# Refining a minibinder against a 2-hydroxyacid dehydrogenase

The target is a 2-hydroxyacid dehydrogenase from Actinomycetota. Its site combines an exposed strand near the N-terminus, adjoining loops and a helix near the C-terminus.

Target sequence: MEVHGTPTGDQLAGAEVLYVWDHRFADLAAVLRRADRLRWVHAASVGVNRLICPELAERGITLTNSRGVFDVSIAEWVLAATLSFIKGFPRTLALQREHTWQYRTTGRLAGKRAAVVGTGSIGRAIADRLSRLDVQVTLVGRTAGADQTFGAVRGSDDLLSVATDVDMLVAAVPLTAATTGLIDAEVLAALGPAGFVVNIGRGPTVVESELIEALQTGTVAGAALDVFEVEPLPADSPLWSMPNVLVSPHMSGDYVGFEVDMMGVFVDNLRRWLRGDQLHNIVDPDFGYVRG

Starting 85-residue minibinder: GKINVFFELLKILVELFEEYILPSGFDYSSFIIVIHPERKKDTIILKIYVQILTKEGKVVYELFFEVDNDSNIEEIKEELIKKIN

Here is the predicted structure of the unmutated complex.
Amino acid sequence: MEVHGTPTGDQLAGAEVLYVWDHRFADLAAVLRRADRLRWVHAASVGVNRLICPELAERGITLTNSRGVFDVSIAEWVLAATLSFIKGFPRTLALQREHTWQYRTTGRLAGKRAAVVGTGSIGRAIADRLSRLDVQVTLVGRTAGADQTFGAVRGSDDLLSVATDVDMLVAAVPLTAATTGLIDAEVLAALGPAGFVVNIGRGPTVVESELIEALQTGTVAGAALDVFEVEPLPADSPLWSMPNVLVSPHMSGDYVGFEVDMMGVFVDNLRRWLRGDQLHNIVDPDFGYVRG
Amino acid sequence: GKINVFFELLKILVELFEEYILPSGFDYSSFIIVIHPERKKDTIILKIYVQILTKEGKVVYELFFEVDNDSNIEEIKEELIKKIN
Repeated sequence: MEVHGTPTGDQLAGAEVLYVWDHRFADLAAVLRRADRLRWVHAASVGVNRLICPELAERGITLTNSRGVFDVSIAEWVLAATLSFIKGFPRTLALQREHTWQYRTTGRLAGKRAAVVGTGSIGRAIADRLSRLDVQVTLVGRTAGADQTFGAVRGSDDLLSVATDVDMLVAAVPLTAATTGLIDAEVLAALGPAGFVVNIGRGPTVVESELIEALQTGTVAGAALDVFEVEPLPADSPLWSMPNVLVSPHMSGDYVGFEVDMMGVFVDNLRRWLRGDQLHNIVDPDFGYVRG
Repeated sequence: GKINVFFELLKILVELFEEYILPSGFDYSSFIIVIHPERKKDTIILKIYVQILTKEGKVVYELFFEVDNDSNIEEIKEELIKKIN
């Protein structure tokens, strides 16, 4: 089988538009050096931390992403993981496998307090769903502000104080220098022994070794993790065997049909590009994510 | 709603990837779509080059085709299926 179709030579050299599917793509800068006429890069993923490079800004190349495609699925994943923890499903499933009929009481989500760290479309979708289940939600953003729906937005420099006042933390931020290690041992201790941590953003937002220790010592009650410092999660990680931890393989956004919907975002932007219209989902090069 | 020729083509590429390439067991990580638009009088021709890559950056498949407003999407789909099979 021969599927080569390069009728005019090095197609990267003449390219104006680049679509990148792989959130794990390691070196966009190398591609950009070969694609000297490139004006627009579209990322299929929402998180673009591995694509940000100085060459984009230096050459005035527009970067867009698939913001909006995954919001509902991720929010549903967070609800499912949270309710699973509160209703004790991991223990119930273990008892079921043992054929053990053991009565227990469990918690309720209604009336809990949650901090959602991330004010983008994903964080807001999570906050919206939690609030509809009678959770008191505090949004945490890069800087303090106000939200029409959720009231005061707390700045990330206030996260320690916020953690003292909530039952759960949800990390839904892009990975930047400012968000690396944002949830550390002090934040986990402030969250406390009844606290629950959810991470659907990027692994390094939470200091993983400190989370492991907090889980082992009962400093926090549990975690639901879709992302990790190293992916795939190494087989020797203690996280695999902790009964109070849900380990998920970076799939919280991936629903049946998501690939077509991601392509739809790109195609809509391609139509805009060809007409000379402004693109949607433009990533701010200073922040590394779509603002607004 | 109106169906855009370009949207149908890109949807076809995703379907071909899922149906033929994922089951092959490659540890694949990306496809790259490179587009060179060429404007002529009353139409735009898109020269489209697709690479499907492993995580190590090895090219597994390369596809080249051109489309315009008058292109027959079903003919392009049939041709792509033949090239992949």

All structures and binding outcomes here are computed, not measured. Each round mutates the parent, the best binder so far.

## Round 1: Lys55Glu and Phe64Tyr

If Lys55Glu and Phe64Tyr are introduced, predicted binding is unchanged. The binder's loop residue 55 trades a glancing contact with target Arg24 for one with Ala26. Residue 64, on its third strand, makes no lasting contact either way.

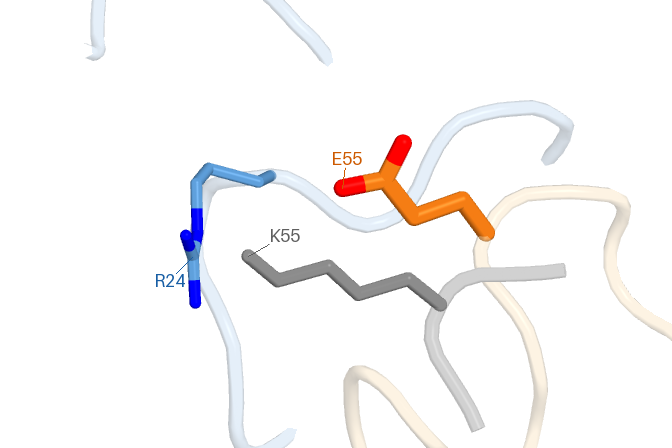
Lys55Glu near target Arg24, with the old side chain gray, the new one orange and the target blue. The close-ups each come from a single predicted structure, whose polar contacts are dashed; a bond that most other predictions lack is treated as absent in the text.

## Round 2: Glu18Leu

Under Glu18Leu, predicted affinity does not move. Leucine on the binder's first helix replaces a like-charge pairing with packing against target Glu259, suggesting that the repulsion costs little.

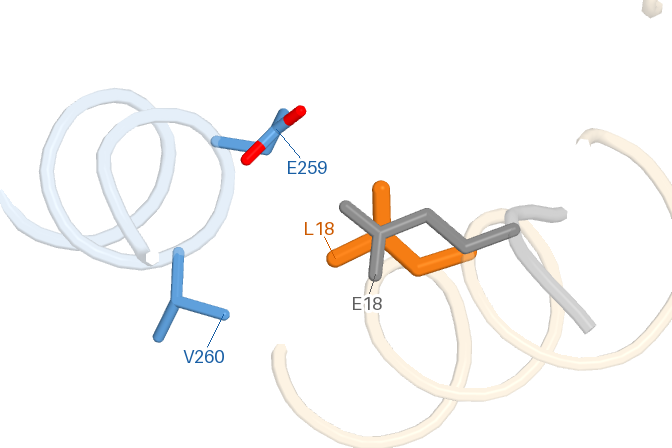
Glu18Leu with target Glu259 and Val260.

## Round 3: Lys2Ala and Leu10Asn

With Lys2Ala and Leu10Asn, the binder is likely on par with the parent. Loop residue 2 stays off the interface. On the first helix, leucine meets target Met263, Phe266 and Val267, while polar asparagine keeps only Met263, an apparently tolerable loss.

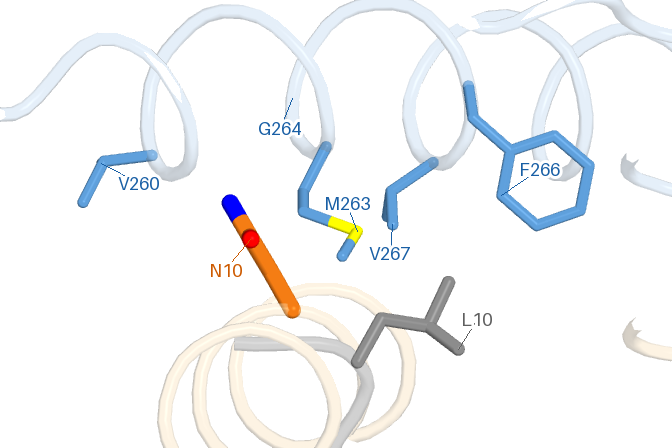
Leu10Asn with target Met263, Phe266 and Val267.

## Round 4: Phe31Ala

Next comes Phe31Ala, predicted to bind as tightly as the parent. The ring, on the binder's first strand, touches target Tyr19, Trp21 and Met263. Alanine retains only Trp21 but adds a backbone hydrogen bond to it, which may compensate.

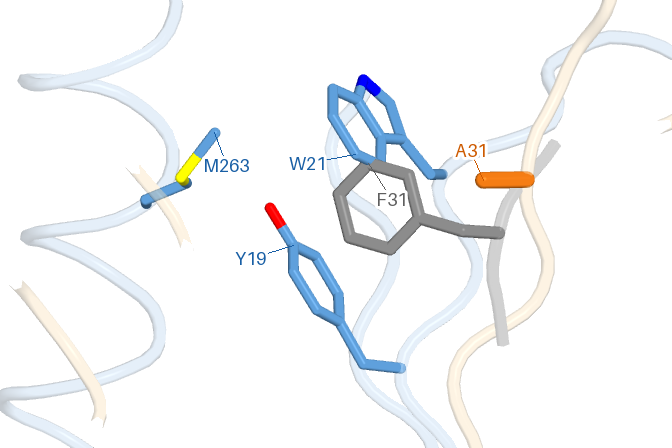
Phe31Ala with target Tyr19, Trp21 and Met263.

## Round 5: Phe31Tyr and Ile44Met

Provided Phe31Tyr and Ile44Met are present, the binder's modelled grip holds. In a shifted pose, tyrosine keeps target Tyr19 and Trp21, loses Met263 and bonds to Trp21 backbone to backbone. Second-strand methionine preserves isoleucine's hydrophobic contact with target Leu274.

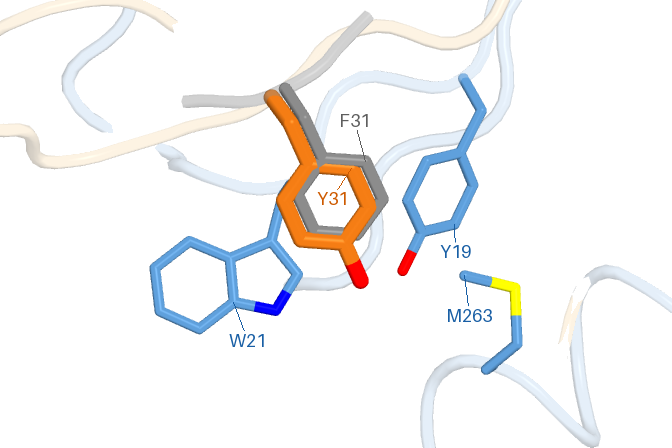
Phe31Tyr with target Tyr19, Trp21 and Met263.

## Round 6: Val14Thr and Lys83Arg

If Val14Thr and Lys83Arg are introduced, the predicted verdict is no change. On the first helix, more polar threonine only grazes target Glu259 and Met263, where valine sat snugly. Loop residue 83 stays clear. The pose shifts, bringing binder Phe17 onto target Trp21, perhaps offsetting the loss.

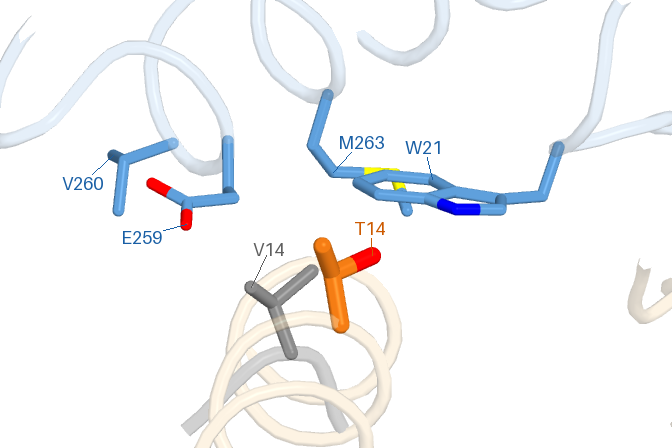
Val14Thr with target Glu259 and Met263.

## Round 7: Phe31Tyr and Phe64Leu

Under Phe31Tyr and Phe64Leu, computed affinity stays level. This time tyrosine keeps all of phenylalanine's partners and again forms the backbone bond with target Trp21. Residue 64 remains out of contact. Position 31 seems permissive.

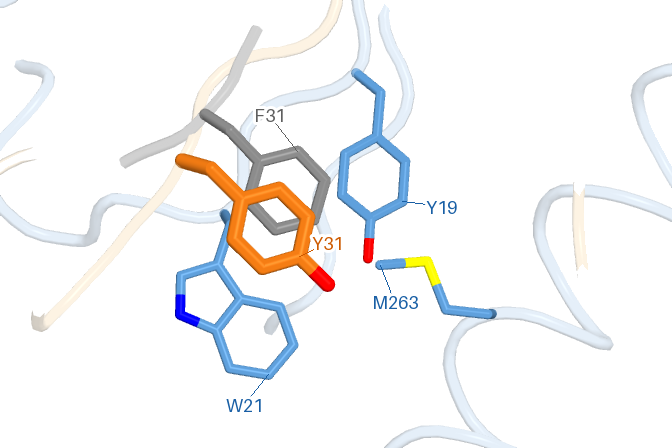
Phe31Tyr with target Tyr19, Trp21 and Met263.

## Round 8: Pro37Ile and Asn72Tyr

With Pro37Ile and Asn72Tyr, the binder is likely tighter than the parent. First-strand proline touches target Glu16; isoleucine also reaches Leu274, and the pose shifts. A β-branched hydrophobe suits both a strand and that nonpolar neighbor, while loop residue 72 makes no steady contact. Isoleucine is thus the plausible cause, though neither mutation is tested alone. Both enter the new parent.

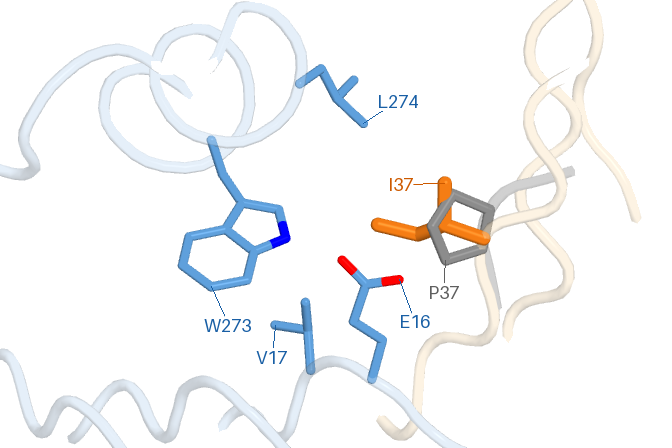
Pro37Ile with target Glu16 and Leu274.

## Round 9: Ser29Glu and Phe64Leu

The pair Ser29Glu and Phe64Leu gives a binder predicted to match the parent. Loop serine skims target Asp22 and Arg24; glutamate forms a salt bridge with Arg24 but sits near like-charged Asp22. Binder Phe64 now touches target His4 and Pro7, with a backbone bond to His4, and leucine loses all this. Gains and losses may cancel.

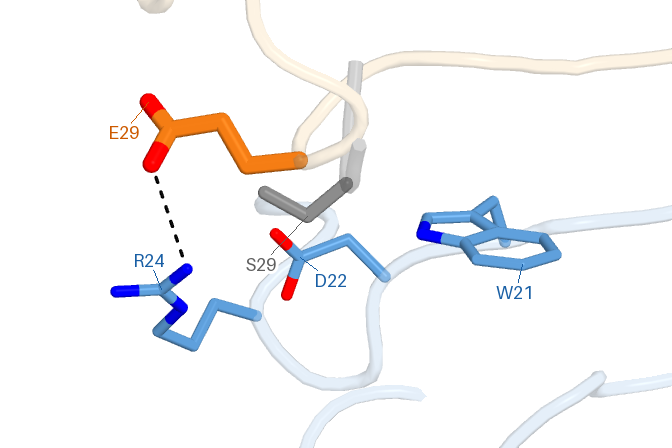
Ser29Glu with target Asp22 and Arg24.

## Round 10: Ile37Phe

Provided Ile37Phe is present, the binder's hold is expected to loosen. The ring keeps target Glu16 and Leu274 and adds Val17, Leu270 and Trp273. However, binder Phe6, Val14 and Phe31 lose target Leu274, Val260 and Tyr19, respectively. Although Phe6 finds new partners, the bulk may unsettle the wider fit. Ile37 stays.

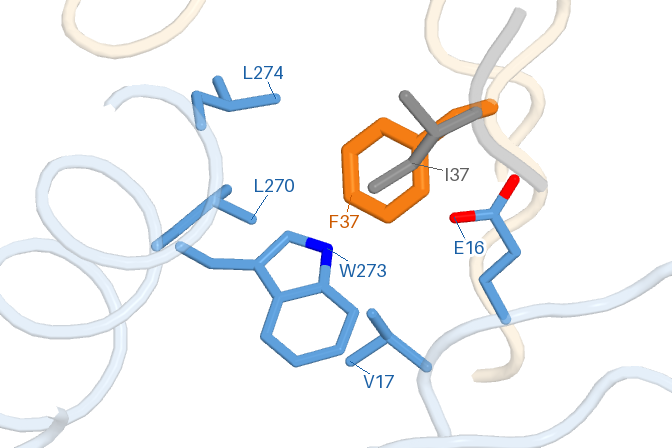
Ile37Phe with target Glu16, Val17, Leu270, Trp273 and Leu274.

## Round 11: Lys83Glu

If Lys83Glu is introduced, no change in binding is predicted. The loop lysine touches target Gly5 in this parent, whereas glutamate makes no steady contact. That peripheral touch appears dispensable.

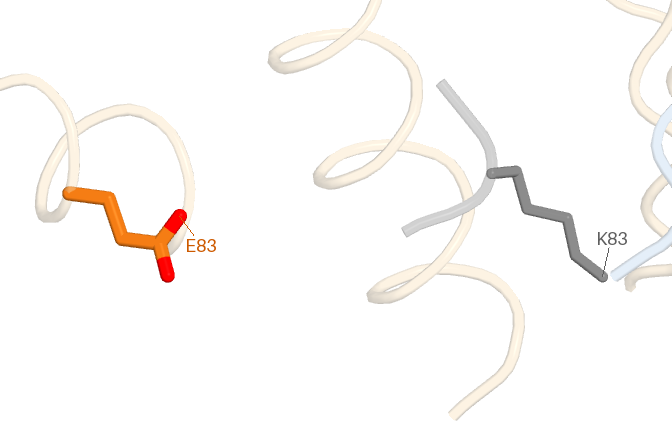
Lys83Glu, with the old binder overlaid on the new pose and no target residue close enough to draw.

## Round 12: Leu46Ala and Glu62Ile

Under Leu46Ala and Glu62Ile, modelled affinity holds steady. Second-strand alanine gives up leucine's faint contacts with target Leu270 and Leu274. Third-strand glutamate rests against target Pro7 and Gln11, while isoleucine merely brushes Gln11. Binder Phe6 and Phe7 gain contact with target Leu270, possibly compensating.

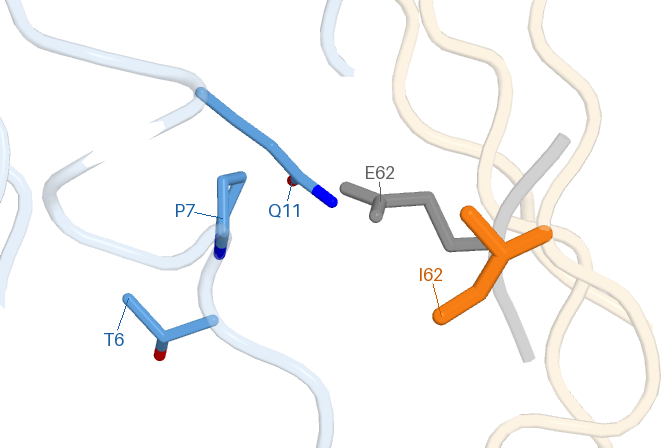
Glu62Ile with target Pro7 and Gln11.

## Round 13: Gln51Asn and Val59Ala

With Gln51Asn and Val59Ala, binding is likely tighter than the parent's. Second-strand glutamine only grazes target Gln11; the shorter asparagine hydrogen-bonds to it and touches Thr6. Third-strand alanine brushes Thr6, where valine had no steady contact. The pose shifts, bringing binder Leu13 onto target Met263 and Phe17 onto Glu259. Better amide placement may help, but the mutations' effects cannot be separated. Both are carried forward.

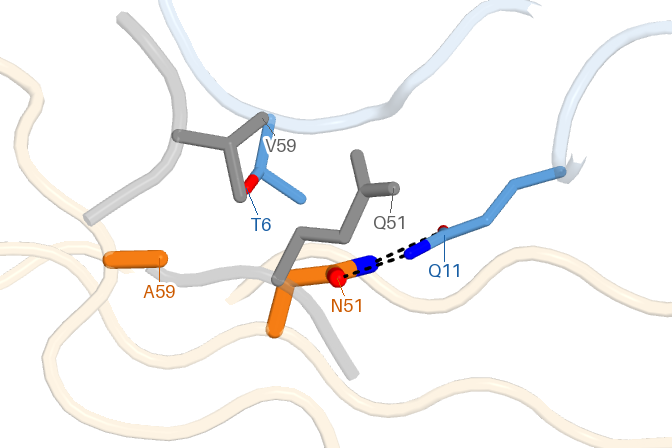
Gln51Asn and Val59Ala with target Thr6 and Gln11.

## Round 14: Lys55Asp

Now Lys55Asp is evaluated, and the predicted binder is far tighter than the parent. Loop lysine skims target Arg24, and aspartate makes no steady contact, so local contacts do not explain the gain. Elsewhere, binder Phe6, Val14 and Phe17 gain target Val267, Glu259 and Phe258, respectively, suggesting an indirect effect. Charge reversal alone is a doubtful explanation, since glutamate here, alongside Phe64Tyr, left an earlier parent level. Asp55 is kept.

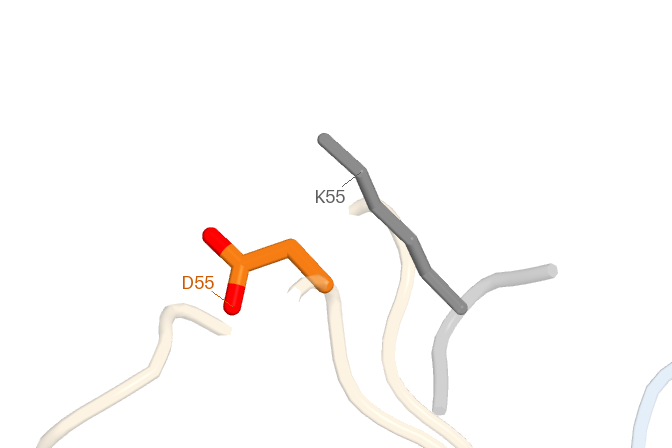
Lys55Asp, with the old binder overlaid on the new pose and no target residue near enough to show.

## Round 15: Leu13Glu and Ile35Gly

Provided Leu13Glu and Ile35Gly are present, the predicted hold loosens sharply. Glutamate on the first helix loses leucine's contacts with target Met263 and Phe266. First-strand glycine keeps the backbone bonds to target Glu16 and Val17 but loses isoleucine's packing against Val17, Phe266 and Leu270. The pose shifts, and binder Phe6 loses target Val267, Arg271 and Leu274. Stripping this hydrophobic patch probably explains the drop, though either mutation could dominate. Neither is kept.

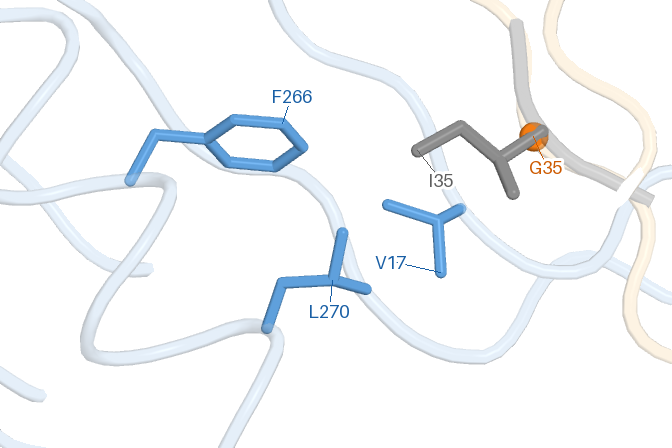
Ile35Gly with target Val17, Phe266 and Leu270.

## The final design

The best design comes from round 14 and carries Pro37Ile, Gln51Asn, Lys55Asp, Val59Ala and Asn72Tyr. It is predicted to bind far more tightly than the start, with a confidently modelled interface.

Final sequence: GKINVFFELLKILVELFEEYILPSGFDYSSFIIVIHIERKKDTIILKIYVNILTDEGKAVYELFFEVDNDSYIEEIKEELIKKIN

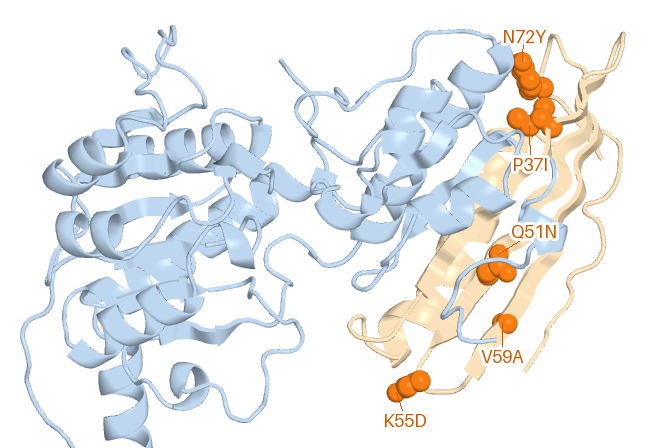
The final complex, with the target pale blue, the binder pale orange and side chains that differ from the start as orange spheres.

## What this target wants

The predictions favor a binder strand paired with the target's: binder residues 31, 33 and 35 make backbone bonds to target Trp21, Tyr19, Val17 and Glu16. Alongside, hydrophobic binder residues Phe6, Leu13, Val14, Phe17 and Ile35 cover the target helix, notably Met263, Phe266, Val267 and Leu270.

At the edges, the favored design has a medium-sized branched hydrophobe at binder position 37, a short amide at 51 facing target Gln11, and aspartate at 55, whose benefit remains unexplained. Binder positions 18, 31, 64 and 83 tolerate the substitutions tried.

The models argue against phenylalanine at 37, despite its extra contacts, and against combining a charge at 13 with glycine at 35. Backbone pairing appears to need hydrophobic packing beside it.